Side-chain replacements in a minibinder against a NifB/NifX family protein

The site on the NifB/NifX family molybdenum-iron cluster-binding protein from Parasutterella secunda posed a mixed chemical problem. Glycines and alanines left stretches of backbone accessible among histidines, nonpolar side chains and charged groups, so a binder had to cover greasy surface while satisfying the polar atoms beside it. All structures and binding effects described here were computed, and only experiments could confirm them.

Target sequence: MKIAIPIKNENIYQHFGMAAAFKIYDVVNGQVASTKVEQTNGRGHGAMLDILLAENVNCVICGGIGDGAMQALKQADIKLYAGIDGVADEAVTSLLAGNLQSNLEAACSKHQHAHHGQCQHDNCGQRGDCHCDCGK

Starting 86-residue minibinder: NLFYHLFGMRLAPFTLYDMDGNVLMRFLYDLGWDAIYPEEVFEYIDDNVDDAILDNAASLKEGERRRIRAEVDGEERDYILVREVQ

Predicted starting complex, target first:
């Protein structure tokens, strides 16, 4: 299994399409066997998607992410854990321990204010009508 | 696959001004991917600017302008970020 995380220094970078690098974890038998850092070379979503496909990435852990990127990862059959903050290595440890959960509200919050005006539970009234899922 | 390269892109034009009204940069922001074009501006921002431009660009409406505080080349100053009308 291969996990990719957009990084800045050692931390999960919160602006998915602007990440200059992915840290890629090769997981064998539930343990990290090796890691490497791949530079995106600054071409935005094209360069990022090329790296993910060339490296045969199965899973992405990220912070903030837009609806287009989320849909592209889904179309590529890449599992997504979004809205994650902190040190990249620690997020992988949490994932392998079965303790990592997406925070979709945190993943979407940076992008929904301009698109929908706002994505707030008090404005939704109903869970399905909120549409702050970055693709709902 | 070229389809994945274009999938989900939603480009919006932006201009960053200093407080004297000078244009510092113009760029396209991809609302779908949270990315900046052209590549030269992306590289400049990655190397020299904190996250303030990106943090604000995502929430600006078409035609809106916002005074933001950003660190550029190690100096923290105020700027005007504008999402242009297309």
């Amino acid at each position: 299994m291969k996990i990719a995380i957009p990084i800045k220094n050692e931390n999960i970078y919160q602006h998915f399409g602007m990440a200059a690098a992915f840290k890629i974890y090769d997981v064998v038998n539930g343990q990290v066997a090796s890691t490497k850092v791949e530079q995106t070379n600054g071409r935005g979503h094209g360069a990022m998607l090329d790296i993910l496909l060339a490296e045969n990435v199965n899973c992405v852990i990220c912070g903030g992410i837009g609806d287009g990127a989320m849909q592209a990862l889904k179309q590529a059959d890449i599992k997504l854990y979004a809205g994650i903050d902190g040190v990249a290595d620690e997020a992988v440890t949490s994932l392998l321990a079965g303790n990592l959960q997406s925070n979709l509200e945190a993943a979407c919050s940076k992008h929904q204010h301009a698109h929908h005006g706002q994505c707030q539970h008090d404005n939704c009234g109903q869970r399905g009508d909120c549409h702050c899922d970055c693709g709902k | 696959n070229l389809f994945y390269h274009l999938f989900g892109m939603r480009l919006a034009p932006f201009t960053l001004y200093d407080m004297d009204g000078n244009v510092l940069m113009r760029f396209l922001y991809d609302l779908g991917w949270d990315a900046i074009y052209p590549e030269e501006v992306f590289e400049y921002i990655d190397d020299n600017v904190d996250d303030a431009i990106l943090d604000n660009a995502a929430s600006l409406k078409e035609g809106e302008r916002r005074r933001i505080r950003a660190e550029v080349d190690g100096e923290e100053r105020d700027y005007i970020l504008v999402r242009e009308v297309q």

Each variant was made from the best design so far and succeeded it only by ranking higher. Replaced residues belong to the binder, and their contact partners to the target.

The first variant combined R10F, L31T and D34E. Arg10 had formed a salt bridge with target Asp67, Leu31 had grazed Gly66 and Asp67, and Asp34 had hydrogen-bonded to His15 and the Met18 backbone. The model output was greatly impaired binding. No reliable complex emerged, but losing a charge pair and lengthening the side chain at position 34 were plausible causes.

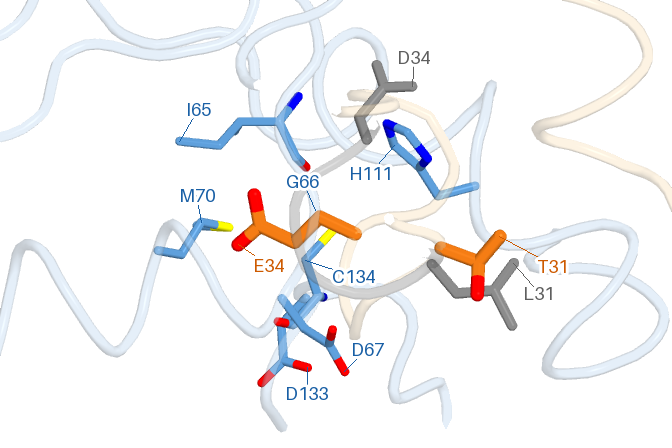
D34E and L31T overlaid on the earlier pose near target Gly66, Asp67 and His111, with old side chains gray, new ones orange and target residues blue. In every panel, a dashed line is a polar contact in that particular model; the text goes by what most predictions agree on, which may be fewer bonds.

Next came W33V, E39D and L60F. The loop residue Trp33 had nestled among target Phe16, His45, Gly68, Ala69 and Ala72, Glu39 had paired with Arg43, and Leu60 had lacked a regular partner. In the prediction, these replacements appeared to impair binding. The binder's placement was uncertain; valine was probably too small to cover the surface under the indole ring.

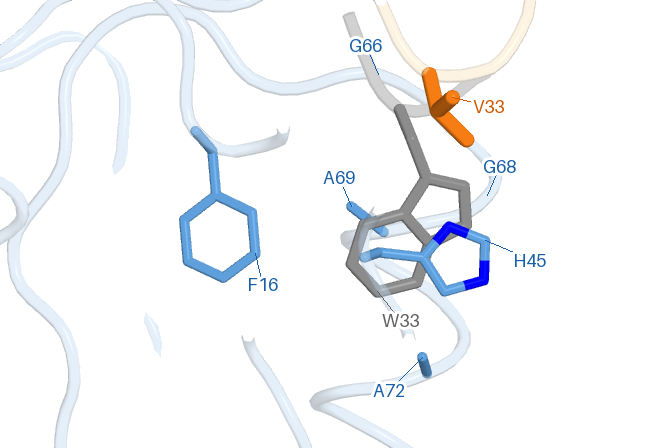
W33V beside target Phe16, His45, Ala69 and Ala72.

L31K, D34E and E43D altered the aspartate bonded to target His15 and residues that skimmed Asp67 and Asn41. Introduced into the binder, they gave a severely compromised predicted affinity. The geometry was unresolved, but the recurrence of D34E suggested that keeping the charge could not make up for an extra methylene.

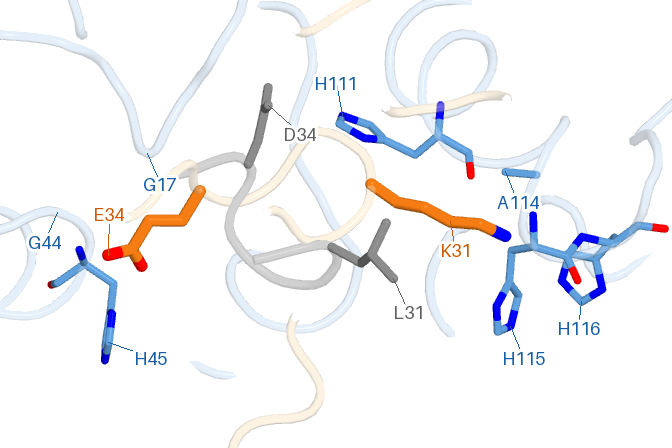
D34E and L31K overlaid on the earlier pose near target Gly17, His45 and His111.

H5R, F7K and D34S changed that aspartate again, along with His5, which had hydrogen-bonded to target His45 and Asp50, and Phe7, which had rested on Gln71, Ala72 and Gln75. The model reported impaired binding. It offered no dependable structure, though serine may have been too short to engage His15.

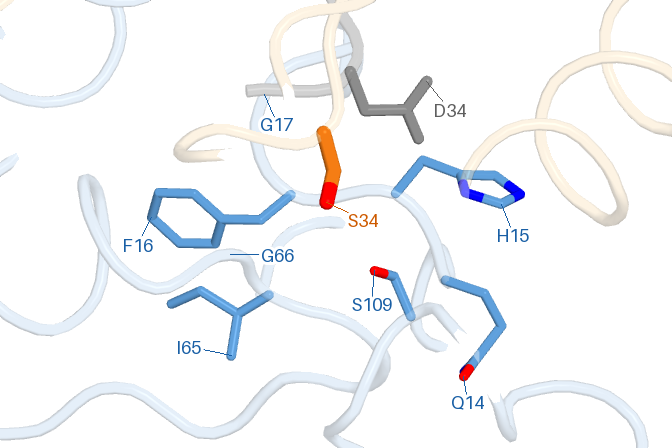
D34S near target Gln14, His15 and Gly17.

In G32Y, F42Y and L54Q, the glycine had made backbone hydrogen bonds to target Gly68 and Ala69, while Phe42 and Leu54 had both leaned on Met18. The set appeared to weaken computed binding sharply. Contacts could not be assigned, but tyrosine at position 32 might have obstructed the close approach of the two backbones.

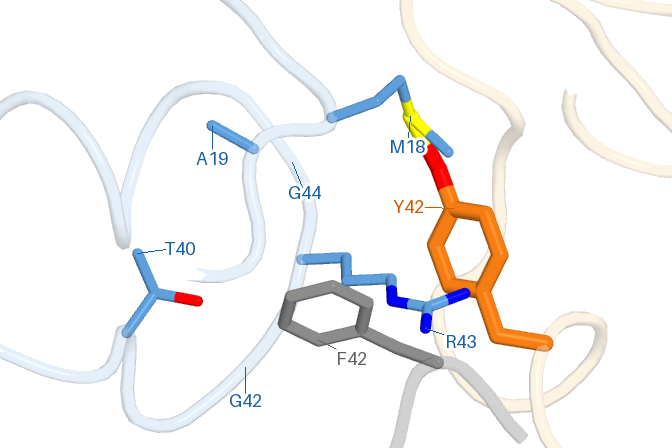
F42Y near target Met18, Gly42 and Arg43.

F7Y, D34I and K61L affected the ring against target Ala72, the aspartate at His15 and a lysine that brushed His113. Together they gave a far lower predicted affinity. No clear arrangement emerged, although isoleucine's inability to form side-chain hydrogen bonds offered a possible reason.

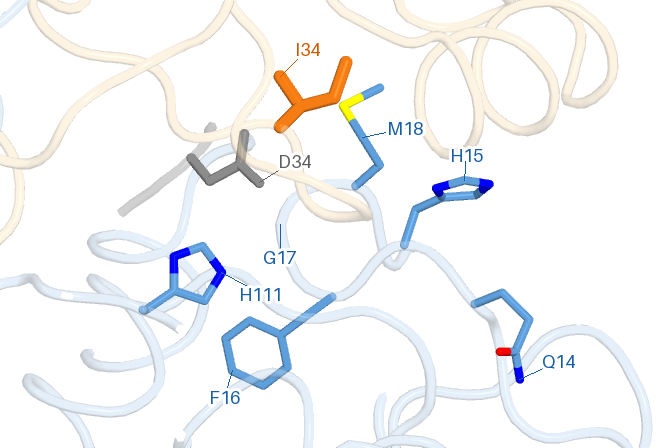
D34I near target His15, Met18 and His111.

R10S, E39N and S59F removed the charges paired with target Asp67 and Arg43 and enlarged a helix residue near Lys110. The calculation returned impaired binding. The docking was doubtful, and the loss of electrostatic attraction may have contributed.

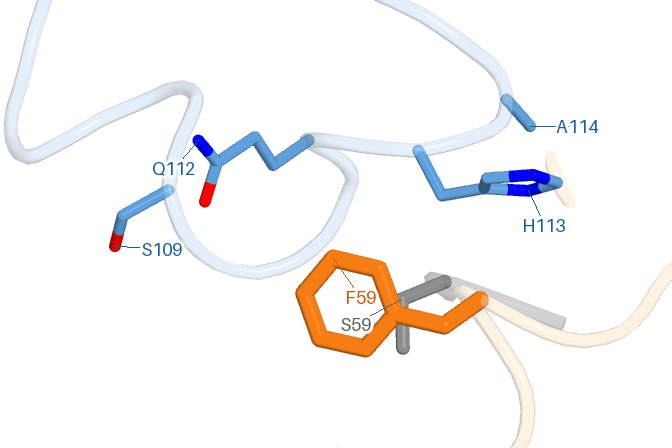
S59F near target Ser109, Gln112 and His113.

G8F, A35E and L54N followed. Gly8 had grazed target Gly68, Ala35 had sat against Gly17, and Leu54 had covered His15 and Met18. These replacements appeared to impair predicted binding severely. The complex was poorly defined; a carboxylate crowded against backbone and an amide facing methionine were both likely liabilities.

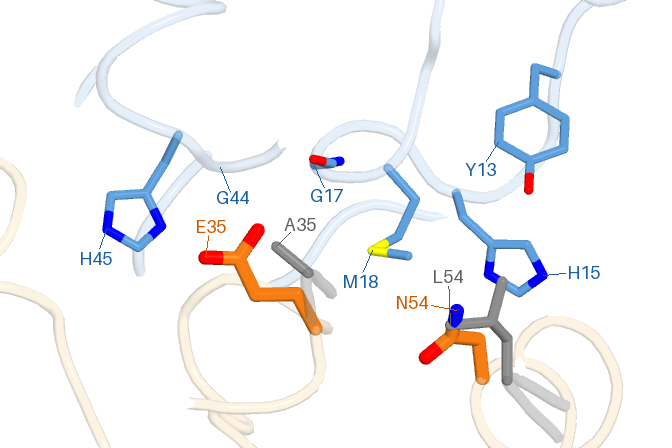
A35E and L54N near target His15, Gly17 and Met18.

Y29N, A35Q and F42L replaced a tyrosine at the edge of target His111, the alanine on Gly17 and the phenylalanine on Met18 and Gly42. Once introduced, they left modelled affinity much reduced. No trustworthy contacts were available, but glutamine may have needed more room than the alanine's site allowed.

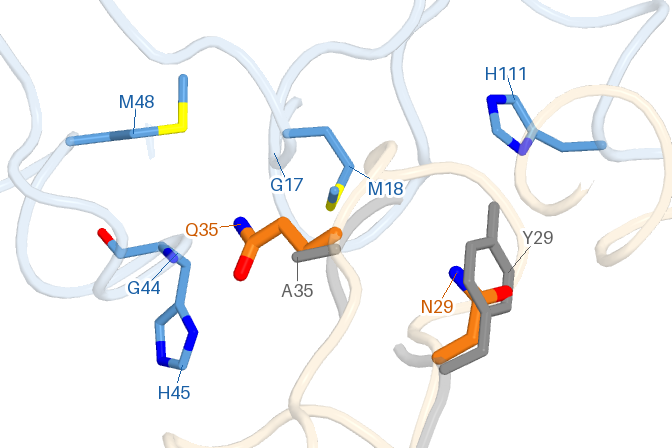
A35Q and Y29N overlaid on the earlier pose near target Gly17, Met18 and His111.

G32S, W33T and S59L altered the loop pair lying against target Gly68 and Ala69, plus the serine near Lys110. Model output showed greatly impaired binding. The binder found no settled position, plausibly because it had lost both glycine's conformational freedom and tryptophan's broad surface.

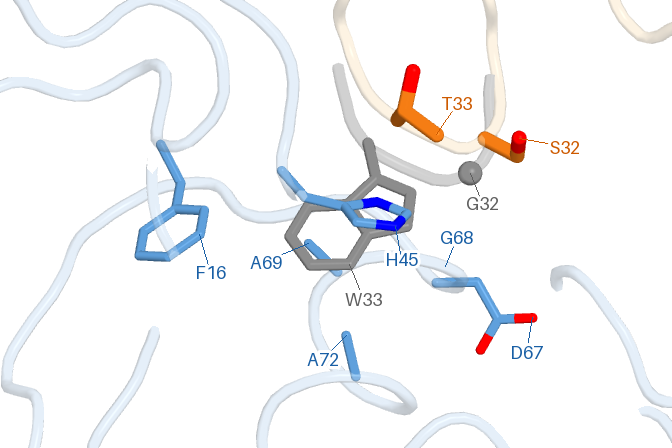
W33T and G32S near target Phe16, His45, Gly68 and Ala69.

H5Q, W33N and E43S replaced the histidine and tryptophan that met target His45, and the glutamate near Asn41. They appeared to cause a large loss of predicted binding. Although the structure was uncertain, small, polar asparagine seemed a poor substitute for an indole among nonpolar neighbours.

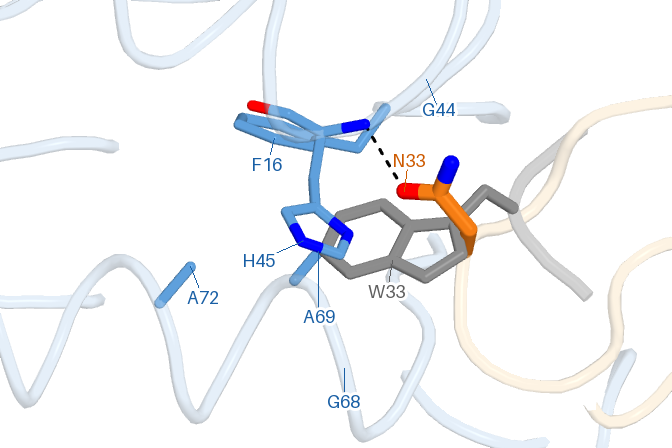
W33N near target Phe16, His45 and Ala72.

In Y4G, L54R and L60F, Tyr4 had lain against target Leu49, Leu53 and Gln75, Leu54 had contacted His15 and Met18, and Leu60 had been unengaged. The resulting predicted affinity was badly compromised. No reliable fit was found, but removing an aromatic ring and placing a charge beside methionine could each have cost nonpolar packing.

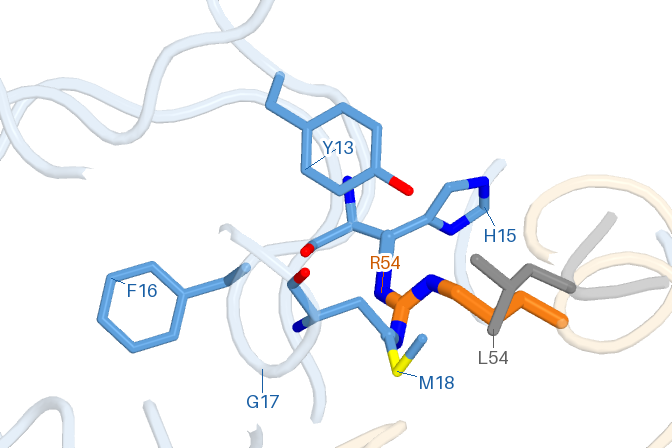
L54R near target Tyr13, His15 and Met18.

E39N, D51N and L60M neutralised the partners of target Arg43 and Tyr13 and changed the unengaged leucine. The model indicated essentially unaltered binding, so the starting sequence remained the best design so far. Asn39 lay against Arg43 and hydrogen-bonded to its backbone, Asn51 kept the bond to Tyr13, and Met60 found no partner. The amides apparently substituted adequately, although backbone bonds to target Gly17 and Met18 were lost elsewhere.

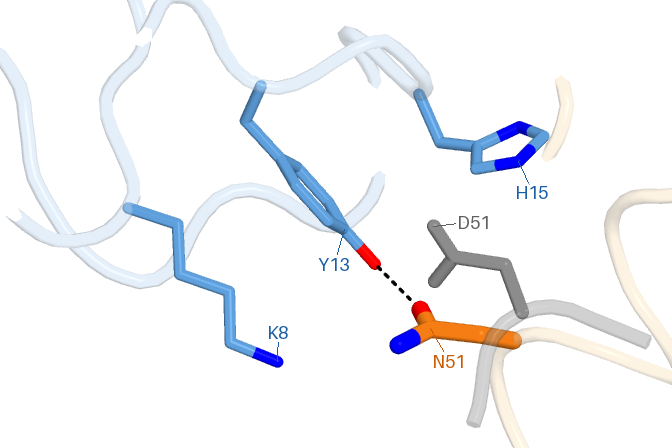
D51N near target Lys8, Tyr13 and His15.

F7K, G8Q and R10K changed a loop that had touched target Ala72, skimmed Gly68 and paired with Asp67. The combination appeared to impair modelled binding. With the binder's orientation in doubt, contacts could not explain the loss.

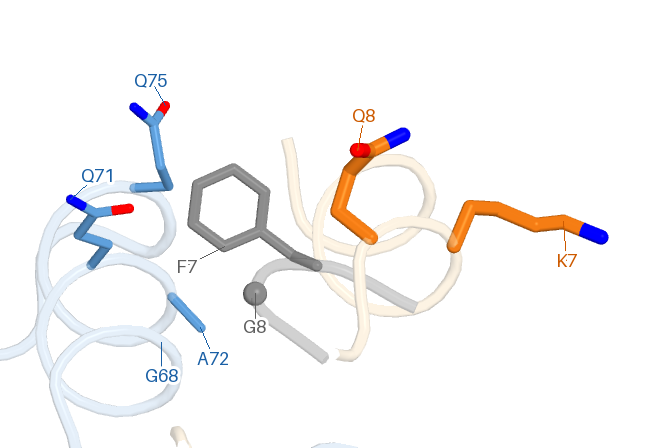
F7K and G8Q overlaid on the earlier pose near target Gly68, Gln71, Ala72 and Gln75.

H5N, L6E and D47E replaced the histidine bonded to target His45 and Asp50, a leucine that brushed His45, and a helix aspartate without a regular partner. Introduced together, they improved predicted affinity and were carried forward. Asn5 only grazed His45 and Glu6 made no lasting contact, but binder Glu47 and Asp51 both formed salt bridges with target Lys8. Glutamate's longer reach may have enabled this pairing, offsetting lost backbone bonds to Gly17 and Met18.

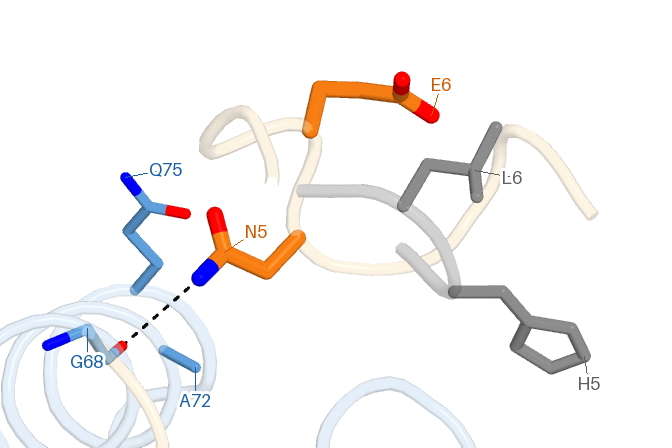
H5N and L6E near target Gly68, Ala72 and Gln75, with the earlier binder overlaid on the variant's pose.

On that background came N1S, F7Q and L31I. Asn1 had been free of the target, Phe7 had rested on Gln71, and Leu31 had skimmed Asp67. The model output was improved binding, making this the best design so far. The binder shifted, leaving Ser1 unengaged, Gln7 just reaching His45, and Ile31 grazing Asp67 and His111. These faint contacts did not explain the gain.

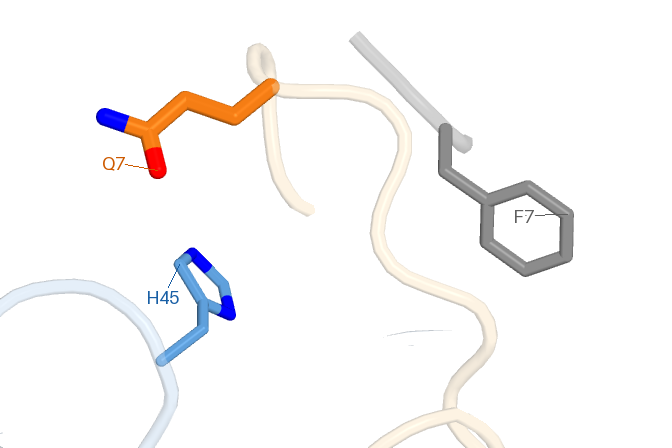
F7Q near target His45, with the earlier binder overlaid on the variant's pose.

Y29P, I36F and D55Y changed a strand tyrosine now clear of the target, the isoleucine on Met18 and an aspartate hydrogen-bonded to His15. They appeared to impair computed binding greatly and were dropped. The complex was unresolved; proline might have disrupted the strand, and Tyr55 might have forfeited the histidine bond.

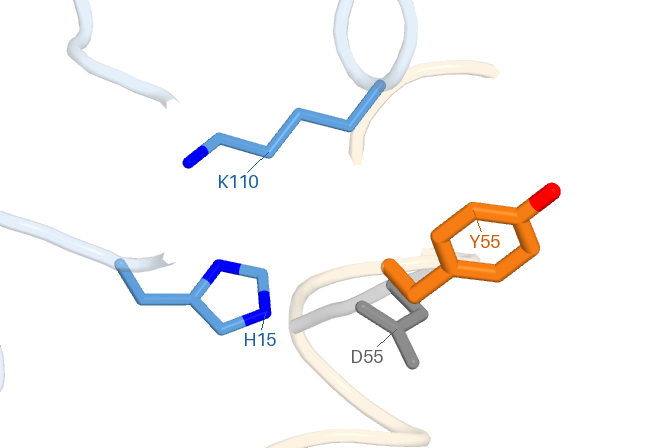
D55Y overlaid on the earlier pose near target His15 and Lys110.

D30T, A35L and A58F altered an aspartate that brushed target His45 and alanines lying on Met18 and His111. They gave a far weaker predicted affinity and were also discarded. Placement was unreliable, but crowding would fit all the larger residues tried at position 35.

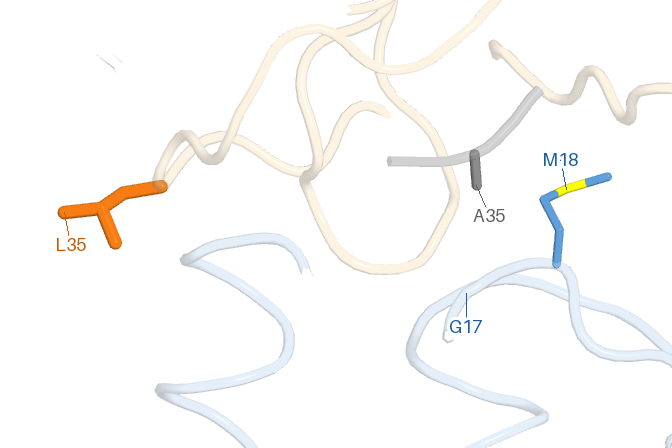
A35L overlaid on the earlier pose near target Gly17 and Met18.

In I31P, E39L and L60R, Ile31 had grazed target Asp67 and His111, Glu39 now rested on Gly42, and Leu60 remained unengaged. The model returned greatly improved binding, and the replacements were kept. The binder shifted again: the Pro31 backbone hydrogen-bonded to target His111 and Gln7 bonded to the Gly68 backbone, while Arg10 lost its salt bridge to Asp67. Leu39 and Arg60 had no lasting partners. Proline may have stiffened the loop leading into Gly32 and Trp33, though its effect was not isolated.

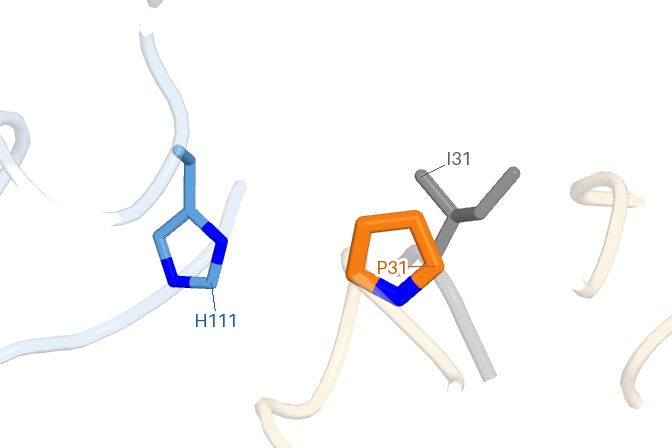
I31P beside target His111.

This last variant was the best overall, ranking far above the start with a confidently predicted interface. It carried N1S, H5N, L6E, F7Q, L31P (by way of isoleucine), E39L, D47E and L60R.

Final sequence: SLFYNEQGMRLAPFTLYDMDGNVLMRFLYDPGWDAIYPLEVFEYIDENVDDAILDNAASRKEGERRRIRAEVDGEERDYILVREVQ

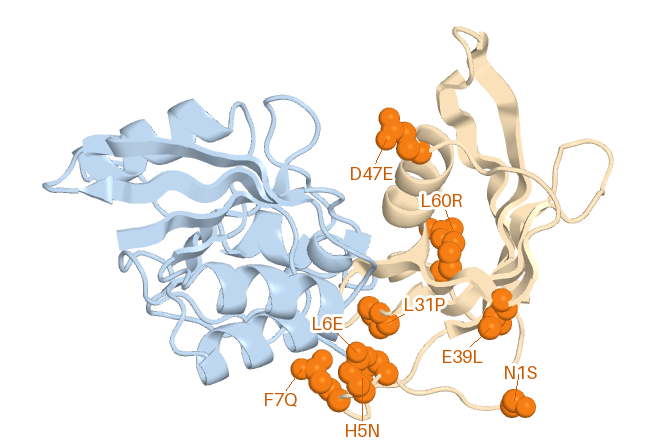
The final complex, with the target pale blue, the binder pale orange and side chains that differ from the start as orange spheres.

Because replacements always came in groups, preferences at single positions remained inferences. The predictions favored an interface built on binder residues 32 to 36: glycine at 32 for backbone bonds to target Gly68 and Ala69, tryptophan at 33 among Phe16, His45 and Ala72, aspartate at 34 for His15, a small alanine at 35 against Gly17, and nonpolar isoleucine at 36 on Met18. Along the binder helix, they favored leucine at 54 over target Met18, aspartate at 55 for His15, and a hydrogen-bonding side chain at 51 for Tyr13, where aspartate could also pair with Lys8. Proline at 31 and glutamine at 7 accompanied gains, while the original salt bridges from positions 10 and 39 were dispensable in the final arrangement. The predictions argued against enlarging Gly32 or Ala35, shrinking Trp33, making Leu54 polar, or replacing Asp34, even with glutamate.